# Edits to an antibody Fv against a bacterial PqqD family protein

The target, a bacterial PqqD family protein or one domain of it: MLMLSSTVSIKHEEENYMLFDNSNGNIYKINEVSHKILSLCDGENSNENIILSLTNEFDVAKADVKKDFNDLIKILLNKQYIYDNDN

The starting Fv, numbered sequentially along each chain: VH: QVQLQQSGPELVKPGVSVKISCKASGYTFTKFIIYWVKQRPGQGLEWIGWIRPSDGNTKYNEKFKGKATLTADTSSSTASMQLSSLTSEDSAVYFCAREENDGLAYWGQGTSVTVSS VL: DIVLTQSPASLAVSLGQRATISCRASESLSLFSLNLLNWYQQKPGQPPKLLIYRASSLASGIPARFSGSGSRTDFTLTINPVEADDVATYYCQQSLSSSVTFGSGTKLEIK

Folding the sequences together gives this model.
């Protein structure tokens, strides 16, 4: 199951969603959907459960959510901002 | 003023090992990854690996696994790279660097290693 | 690994003219609406110097005649106008992956 790396923090303040890379001081502005995905990367949610939560919270087609989720997760794994604790 | 001060040039024989140091100052050493880059004479830049000083975690370019070993000493704010079993292919300038905003903004002055046969 | 293909390998440009250097990535460098492609200048005997980060942001102390553009896989460094001090080799580099890669370099000369 997906887990946020210990060097990465996420925050939501007013209209701003942020990701912090505490290993290099980088700060990224992120959107609400990305913030929600990252908040569910806690080692306790399957990918399917995360996708289901997104379709329930955001009024979008499951196929579109699944594509956007898979695209983001691939990049975040490659950057080591998340990891799969089953590996 | 972020500074990365590297150790001096090395002239060595084939088959030995050498250790290059990179002393950091002007920032909190444990909060930033140190990158290592190789450049042979007249050649491009080649990433060797990086080390996270806070926990010693590393990642290597596959080409340099078994060649390079990265370490960090937080008490002296010094990152080090050991190059083993040196050959003429290891004759190069070696840089340490630190990123800022996804770019490598700070570079050491470089350490020349010459492997003479 | 993400492969970065620079072109041309070398170019000669008259003083006062525009120089354009291309970098193409084997996969998209986009993350959170940023493009994680950097440009460096290197003169002989010196370390590389960061010019542009995140595709289009000018690094501290770099003159505005340097600019970066592009997105996803196709990126450009522009020097306009070219000055004598710009004789150097230029490299692109991606930071999207935790496995860093560089382009092969472009040598700029004055003709």
């Amino acid at each position: 199951m997906l887990m946020l790396s210990s060097t990465v923090s996420i925050k939501h303040e007013e209209e701003n969603y942020m990701l912090f890379d505490n290993s290099n001081g980088n700060i990224y502005k992120i959107n609400e959907v990305s913030h929600k995905i990252l908040s569910l990367c806690d080692g306790e949610n399957s990918n399917e459960n995360i996708i289901l939560s997104l379709t329930n919270e955001f009024d979008v087609a499951k196929a579109d959510v699944k594509k956007d989720f898979n695209d983001l997760i691939k990049i975040l794994l490659n950057k080591q901002y998340i990891y799969d604790n089953d590996n | 003023q972020v500074q990365l001060q590297q150790s001096g040039p090395e002239l060595v024989k084939p088959g030995v090992s050498v250790k290059i140091s990179c002393k950091a100052s002007g920032y909190t050493f444990t909060k930033f990854i140190i990158y290592w880059v190789k450049q042979r004479p007249g050649q491009g830049l080649e990433w060797i690996g990086w080390i996270r000083p806070s926990d010693g975690n590393t990642k290597y370019n596959e080409k340099f696994k078994g060649k390079a070993t990265l370490t960090a000493d937080t008490s002296s704010s010094t990152a080090s790279m050991q190059l083993s079993s040196l050959t003429s292919e290891d004759s190069a300038v070696y840089f340490c660097a630190r990123e800022e905003n996804d770019g490598l903004a700070y570079w050491g002055q470089g350490t020349s290693v010459t492997v003479s046969s | 690994d993400i492969v970065l293909t620079q072109s041309p390998a070398s170019l000669a440009v008259s003083l006062g003219q525009r120089a354009t250097i291309s970098c193409r990535a084997s996969e998209s460098l986009s993350l959170f609406s940023l493009n994680l492609l950097n440009w460096y200048q290197q003169k002989p005997g010196q370390p590389p110097k960061l010019l542009i980060y995140r595709a289009s942001s000018l690094a501290s102390g770099i003159p505005a005649r340097f600019s970066g553009s592009g997105s996803r896989t196709d990126f450009t460094l522009t020097i306009n106008p070219v000055e004598a001090d710009d004789v150097a080799t230029y490299y692109c580099q991606q930071s999207l992956s935790s496995s860093v890669t560089f382009g092969s370099g472009t040598k700029l000369e004055i003709k």

Every structure and outcome described here was predicted by computation, and none was measured.

## Light-chain R54F

With light-chain R54F in CDR-L2, the design was predicted to bind far less well than the reference, initially the starting Fv. The arginine had only grazed target strand residues N26, I27 and Y28, yet with phenylalanine no reliable complex could be modelled. Such light contact did not explain so large a loss.

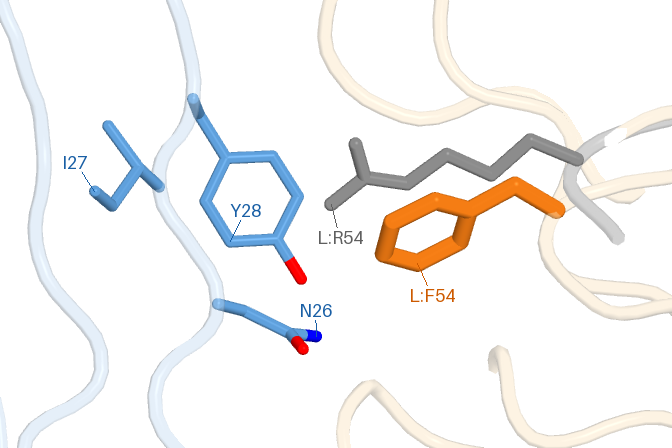
Light-chain R54F beside target N26, I27 and Y28, with the old side chain gray, the new one orange and target residues blue. These views use one predicted model apiece and draw its polar contacts as dashes; the discussion ignores those that don't recur across predictions.

## Light-chain L36M

Light-chain L36M, in CDR-L1, disfavored predicted binding. The leucine had lain at the fringe of target Y28 and K79, whereas methionine settled against Y28. Closer contact thus brought no benefit, possibly because a flexible side chain costs more to hold in place.

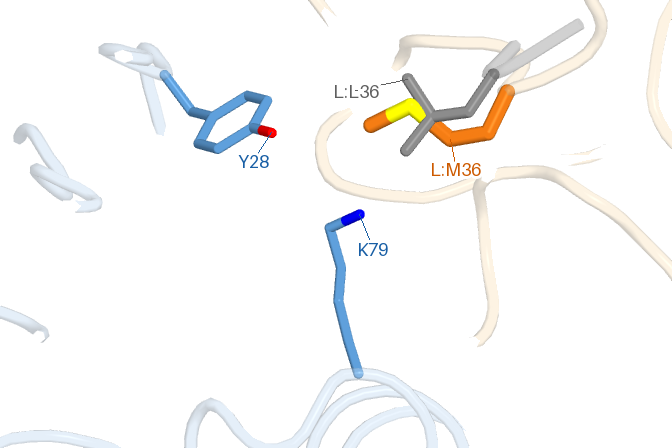
Light-chain L36M with target Y28 and K79.

## Light-chain R54I

Adding light-chain R54I was expected to make binding much weaker. Arginine's glancing contact with target N26, I27 and Y28 gave way to a complex too uncertain to interpret. Like phenylalanine, isoleucine is uncharged and hydrophobic, suggesting that the position needed arginine's polarity or reach.

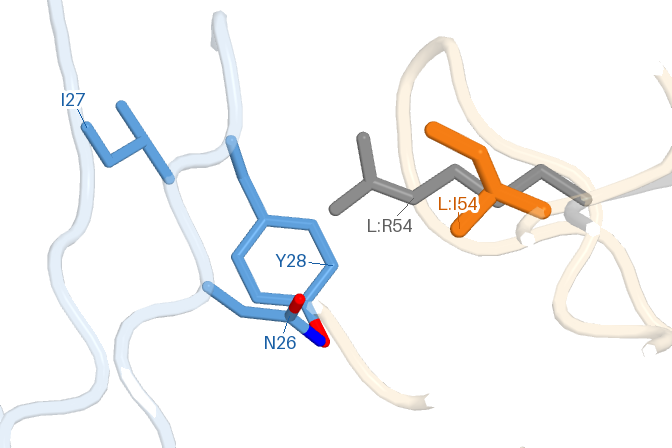
Light-chain R54I with target N26, I27 and Y28.

## Light-chain L31Y

The reference was predicted to be a far better binder than the design carrying light-chain L31Y. This CDR-L1 leucine had rested against I75 and K79 on a target helix, and tyrosine left no dependable binding arrangement. Leucine probably fitted the isoleucine and the hydrocarbon stem of the lysine in a way that a larger, hydroxyl-bearing ring could not.

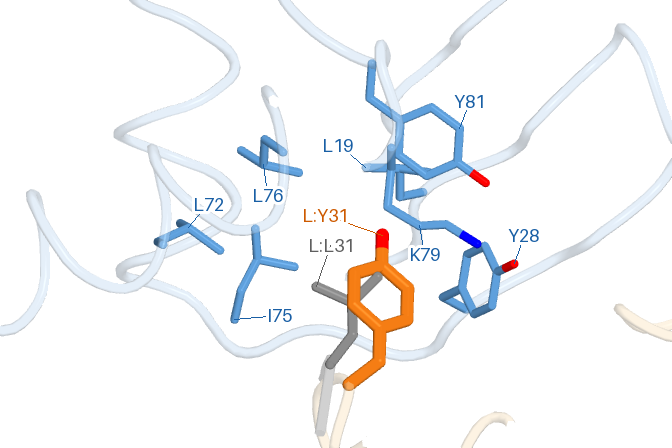
Light-chain L31Y with target L19, Y28, L72, I75, L76, K79 and Y81.

## Light-chain F32T

Applied to the reference, light-chain F32T strongly disfavored predicted binding. The CDR-L1 phenylalanine had nestled among target L19, Y28, I30, L72 and L76, a hydrophobic patch spanning strand, loop and helix. With threonine, the Fv could not be placed reliably. The small, polar side chain presumably left much of that patch uncovered.

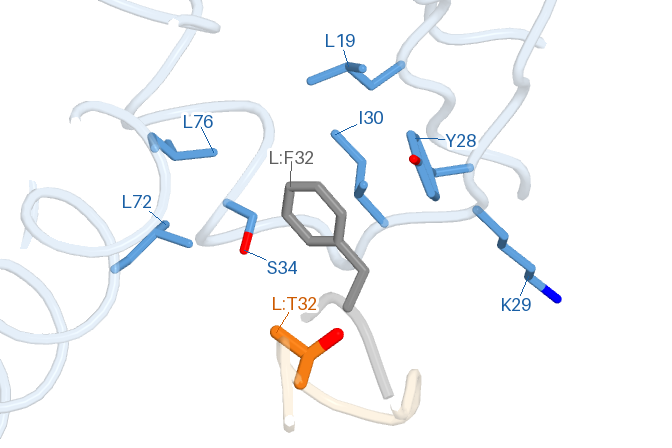
Light-chain F32T, laid onto the earlier design's pose, with target L19, Y28, K29, I30, S34, L72 and L76.

## Light-chain L34M

Introducing light-chain L34M weakened predicted binding. Both the original leucine and the methionine lay against target Y28, so the contacts did not account for the difference. As at light-chain position 36, branched leucine may have given CDR-L1 a firmer surface to present to the ring.

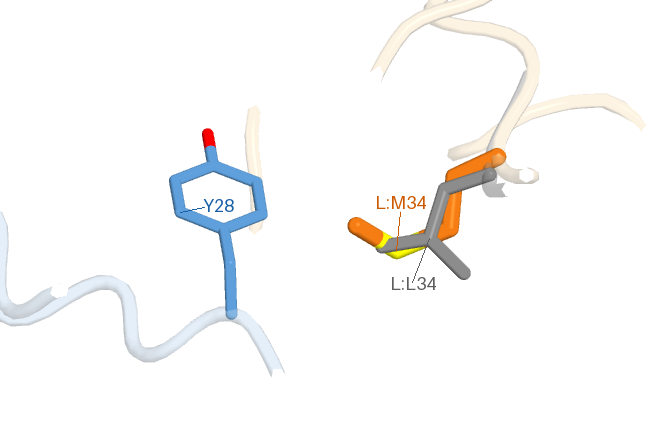
Light-chain L34M with target Y28.

## Light-chain R54S

The reference was expected to outperform the design with light-chain R54S. Serine made no lasting contact where arginine had brushed target N26, I27 and Y28, and the interface shifted elsewhere. Heavy-chain I33 lost its hold on target S23, and heavy-chain E99 its hydrogen bond to target N26. Heavy-chain N101 and D102 gained hydrogen bonds to target N24, but the latter also approached the like charge of target D21.

Serine cost less than either hydrophobic replacement, although polarity alone did not suffice. Arginine's length or charge may have helped to orient the Fv.

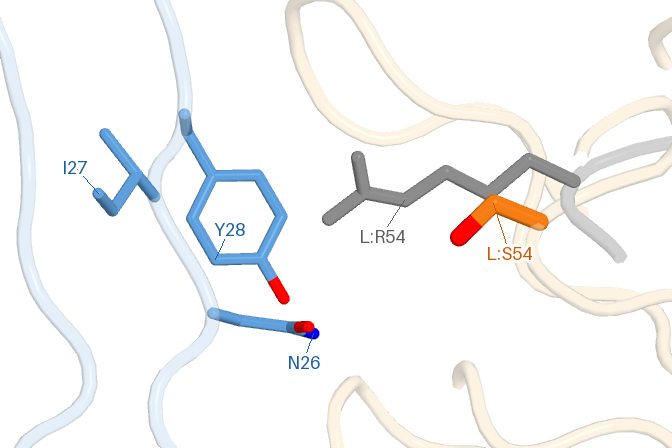
Light-chain R54S with target N26, I27 and Y28.

## Light-chain L31N

Light-chain L31N heavily disfavored binding in the predictions. Leucine had leaned on target I75 and K79, while asparagine yielded no trustworthy complex. Asparagine is close to leucine in size but polar; taken with the tyrosine result, this suggested a need for both moderate size and nonpolar character.

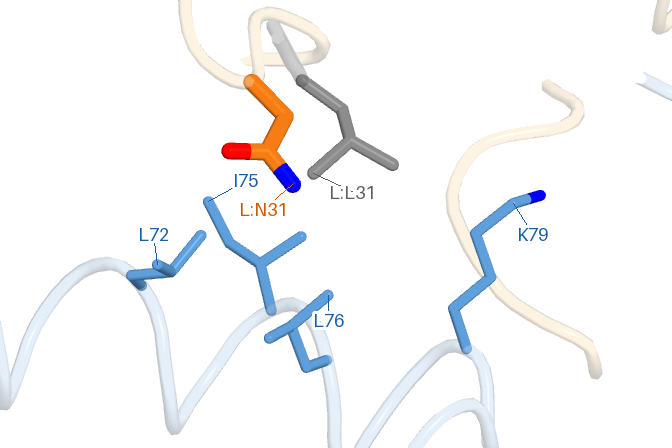
Light-chain L31N, laid onto the earlier design's pose, with target L72, I75, L76 and K79.

## Light-chain S30Y

Adding light-chain S30Y was predicted to make binding tighter, and this design became the reference. Serine and tyrosine alike only skimmed target I75, so direct contacts did not explain the gain. The ring may have steadied CDR-L1, which carried the neighboring light-chain L31 and F32, but this remained conjecture.

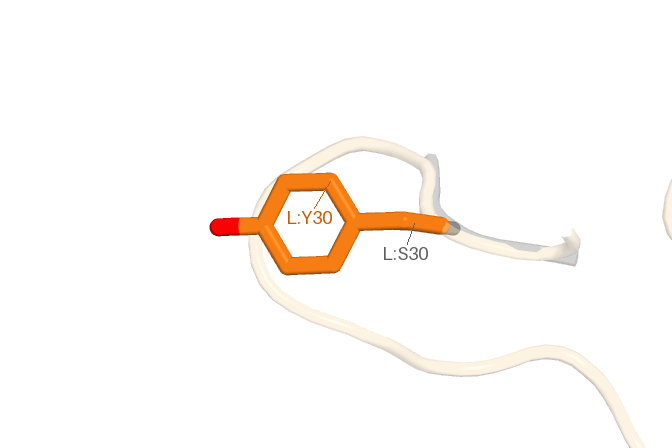
Light-chain S30Y, with no target residue close enough to be drawn.

## Heavy-chain R52S

With heavy-chain R52S, the design fell behind the reference, now carrying light-chain Y30, in predicted binding. The CDR-H2 arginine had lain against target loop residues T7 and S23, whereas serine kept no persistent contact. Since the arginine formed no salt bridge to the target, its value probably lay in its reach.

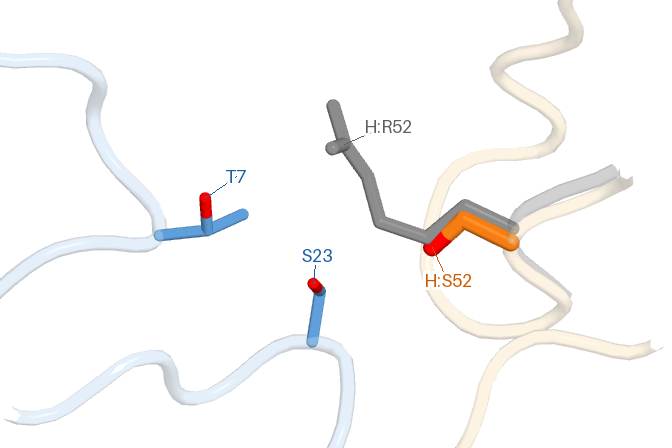
Heavy-chain R52S with target T7 and S23.

## Heavy-chain I33F

Applied to the reference, heavy-chain I33F markedly disfavored predicted binding. This CDR-H1 isoleucine had sat against target S23, and their backbones had shared a hydrogen bond. Phenylalanine gave no credible model of the complex. Backbone pairing demands a close approach, which the bulky ring may have obstructed.

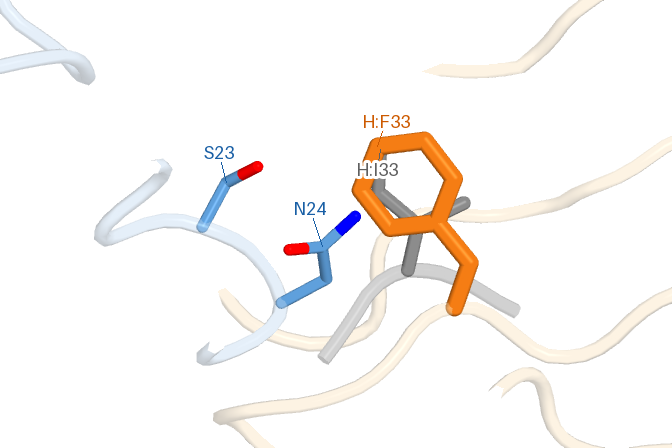
Heavy-chain I33F with target S23 and N24.

## Light-chain S97R

Adding light-chain S97R in CDR-L3 was expected to weaken binding. Serine had hydrogen-bonded to N78 on the target helix, while arginine merely lay against it. The short hydroxyl side chain apparently met the amide at a distance that did not suit the much longer arginine.

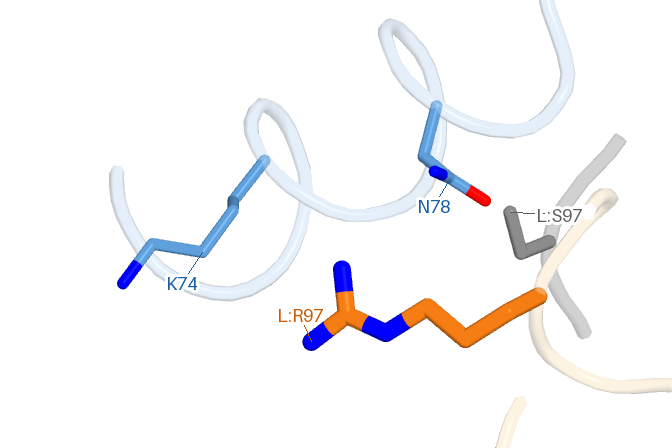
Light-chain S97R with target K74 and N78.

## Light-chain L96F

The reference remained the better predicted binder when light-chain L96F was tried. Phenylalanine kept this CDR-L3 leucine's contact with target I75 and added a hydrogen bond from its backbone to target K79, while heavy-chain N57 gained one to target Q80. However, heavy-chain D102 lost its salt bridge to target K79. Light-chain S98 also lost contact with that lysine and exchanged its backbone-to-backbone bond with target N78 for a different hydrogen bond to the same residue. The larger ring seemed to disturb more around the helix than the new bonds repaid.

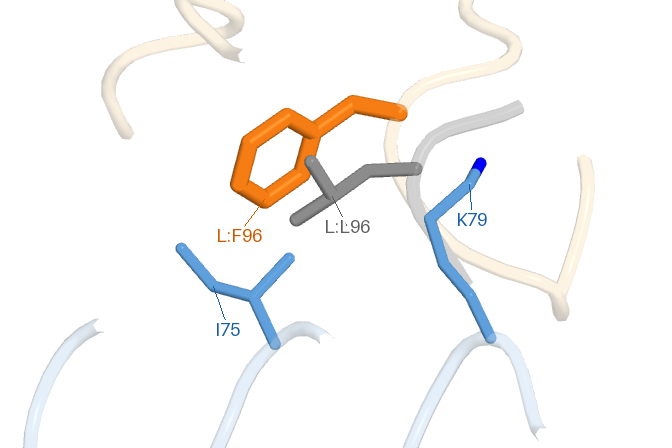
Light-chain L96F with target I75 and K79.

## Light-chain F32V

Light-chain F32V strongly disfavored computed binding. In the current reference, phenylalanine had contacted target L19, Y28, I30 and L76; with valine, the placement of the Fv became unreliable. Valine resembles threonine in shape but lacks its hydroxyl, so their shared outcome implied that the patch required a large, perhaps aromatic, side chain and that hydrophobicity alone was insufficient.

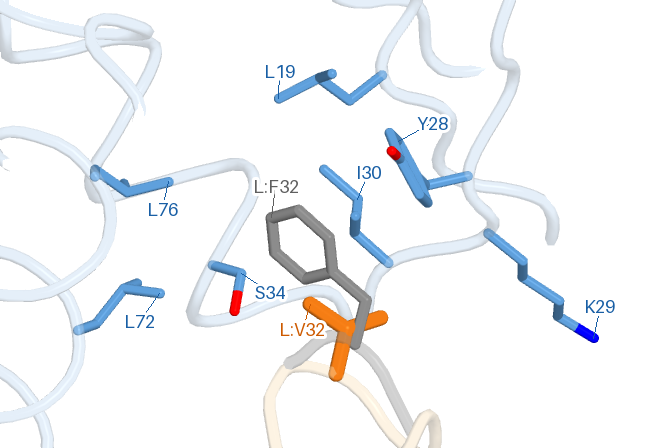
Light-chain F32V, laid onto the earlier design's pose, with target L19, Y28, K29, I30, S34, L72 and L76.

## Heavy-chain E99Q

Adding heavy-chain E99Q in CDR-H3 tightened predicted binding, and the edit was carried forward with light-chain S30Y as the new reference. Like glutamate, glutamine hydrogen-bonded to target N24 and N26 and rested against N24. That target asparagine also gained a contact with heavy-chain I33 and a hydrogen bond with heavy-chain Y35. A neutral amide can both donate and accept hydrogen bonds and is less costly to remove from water than a carboxylate, which plausibly suited these uncharged partners.

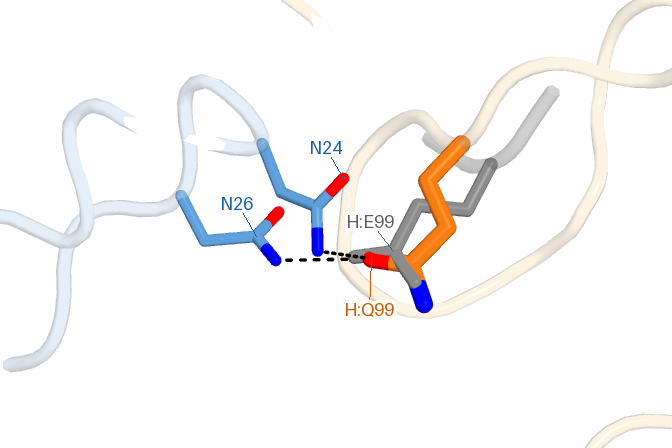
Heavy-chain E99Q with target N24 and N26.

## Heavy-chain F32G

The design with heavy-chain F32G was predicted to fall far short of the reference. The CDR-H1 phenylalanine had covered target N24 and G25, whereas glycine offered only a backbone-to-backbone hydrogen bond with target S23. Target N24 also lost its close contacts with heavy-chain I33 and Q99 and its hydrogen bond to heavy-chain Y35. The ring therefore appeared to support the whole arrangement around that asparagine.

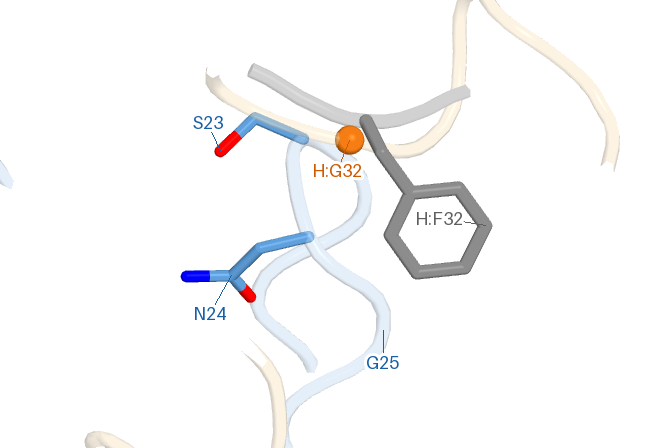
Heavy-chain F32G with target S23, N24 and G25.

## Heavy-chain I33H

Applied to the reference, heavy-chain I33H disfavored predicted binding. Isoleucine had touched target S23 and N24 and paired with the S23 backbone; histidine engaged only N24, through side-chain contact and a hydrogen bond from its own backbone. Heavy-chain R52 left target T7, and light-chain S98 lost its contact with target Q80 and its backbone pairing with target N78, though it bonded to N78 in another way.

New contacts from light-chain F32 to target L72 and from the light-chain L96 backbone to target K79 did not compensate. As with phenylalanine, a ring seemed a poor fit beside target S23.

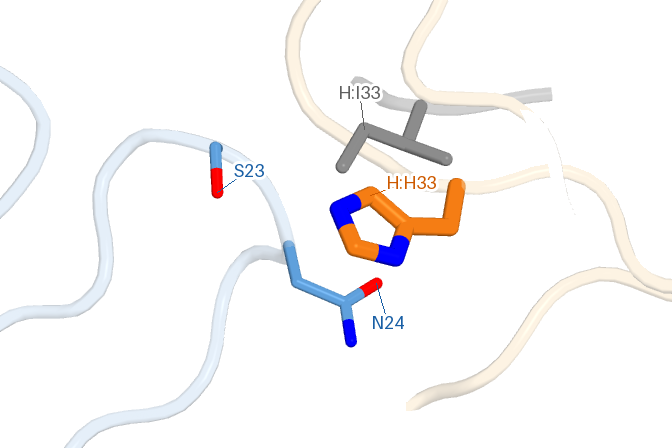
Heavy-chain I33H with target S23 and N24.

## Heavy-chain I33P

Introducing heavy-chain I33P was expected to make binding weaker. Proline stayed against target N24 but lost isoleucine's contact and backbone bond with target S23, consistent with its lack of a backbone NH. Heavy-chain Y35 lost its hydrogen bond to target N24, heavy-chain Q99 bonded to that residue's backbone instead of its side chain, and heavy-chain R52 parted from target T7. None of the replacements tried here had demonstrably preserved the S23 pairing, which suggested that it was central to isoleucine's advantage.

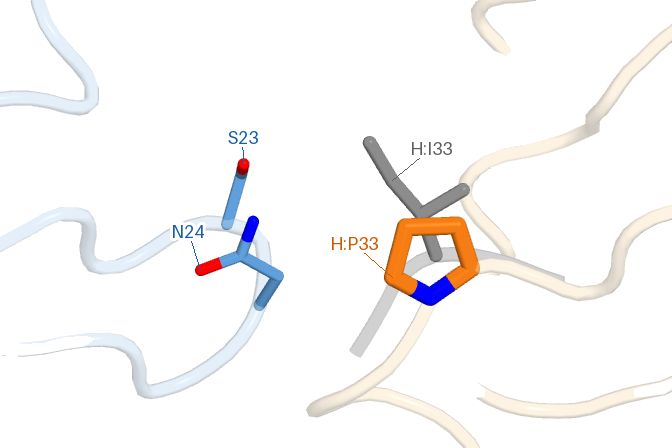
Heavy-chain I33P with target S23 and N24.

## The resulting design and the target's preferences

The best design combined light-chain S30Y with heavy-chain E99Q. It was predicted to bind far better than the starting Fv, and its interface was modelled with confidence.

Its sequence: VH: QVQLQQSGPELVKPGVSVKISCKASGYTFTKFIIYWVKQRPGQGLEWIGWIRPSDGNTKYNEKFKGKATLTADTSSSTASMQLSSLTSEDSAVYFCARQENDGLAYWGQGTSVTVSS VL: DIVLTQSPASLAVSLGQRATISCRASESLYLFSLNLLNWYQQKPGQPPKLLIYRASSLASGIPARFSGSGSRTDFTLTINPVEADDVATYYCQQSLSSSVTFGSGTKLEIK

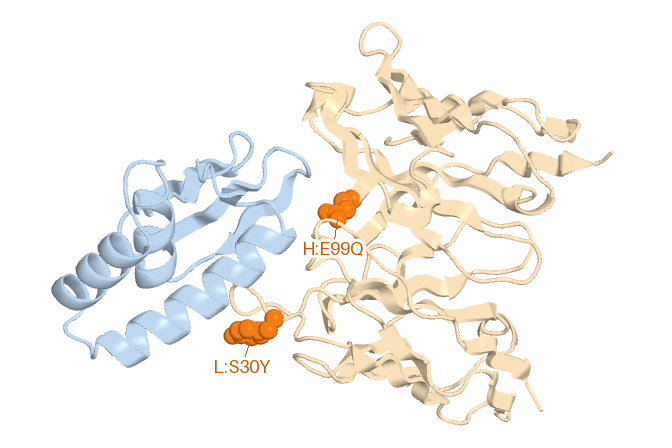
The whole final complex, with the target pale blue, the binder pale orange and the side chains that differ from the start as orange spheres.

On the target's hydrophobic surface, the predictions favored a large aromatic at light-chain F32, contacting target L19, Y28, I30, L76 and Y81. They preferred leucine at light-chain positions 31 and 96, against target I75, and at 34 and 36, near target Y28. Light-chain S97 suited target N78 as a short hydrogen-bonding partner, and tyrosine was favored at light-chain position 30 for reasons the contacts left open.

Around target S23 to N26, the predictions favored a close fit with neutral hydrogen bonding: an aromatic at heavy-chain F32, isoleucine with its backbone pairing at heavy-chain I33, and an amide at heavy-chain Q99. Long arginines were preferred at heavy-chain position 52 and light-chain position 54. Heavy-chain D102 bonded to target N26 and Y28 and formed a salt bridge with target K79, while heavy-chain Y35 and N101 and light-chain S95 and S98 supplied further hydrogen bonds, although none of these positions was varied.

The predictions argued most strongly against shrinking F32 on either chain, placing tyrosine or asparagine at light-chain position 31, putting phenylalanine at heavy-chain position 33, or replacing light-chain R54 with a hydrophobic residue. They also disfavored edits whose new contacts came at the expense of the existing bonds to target S23, N78 and K79.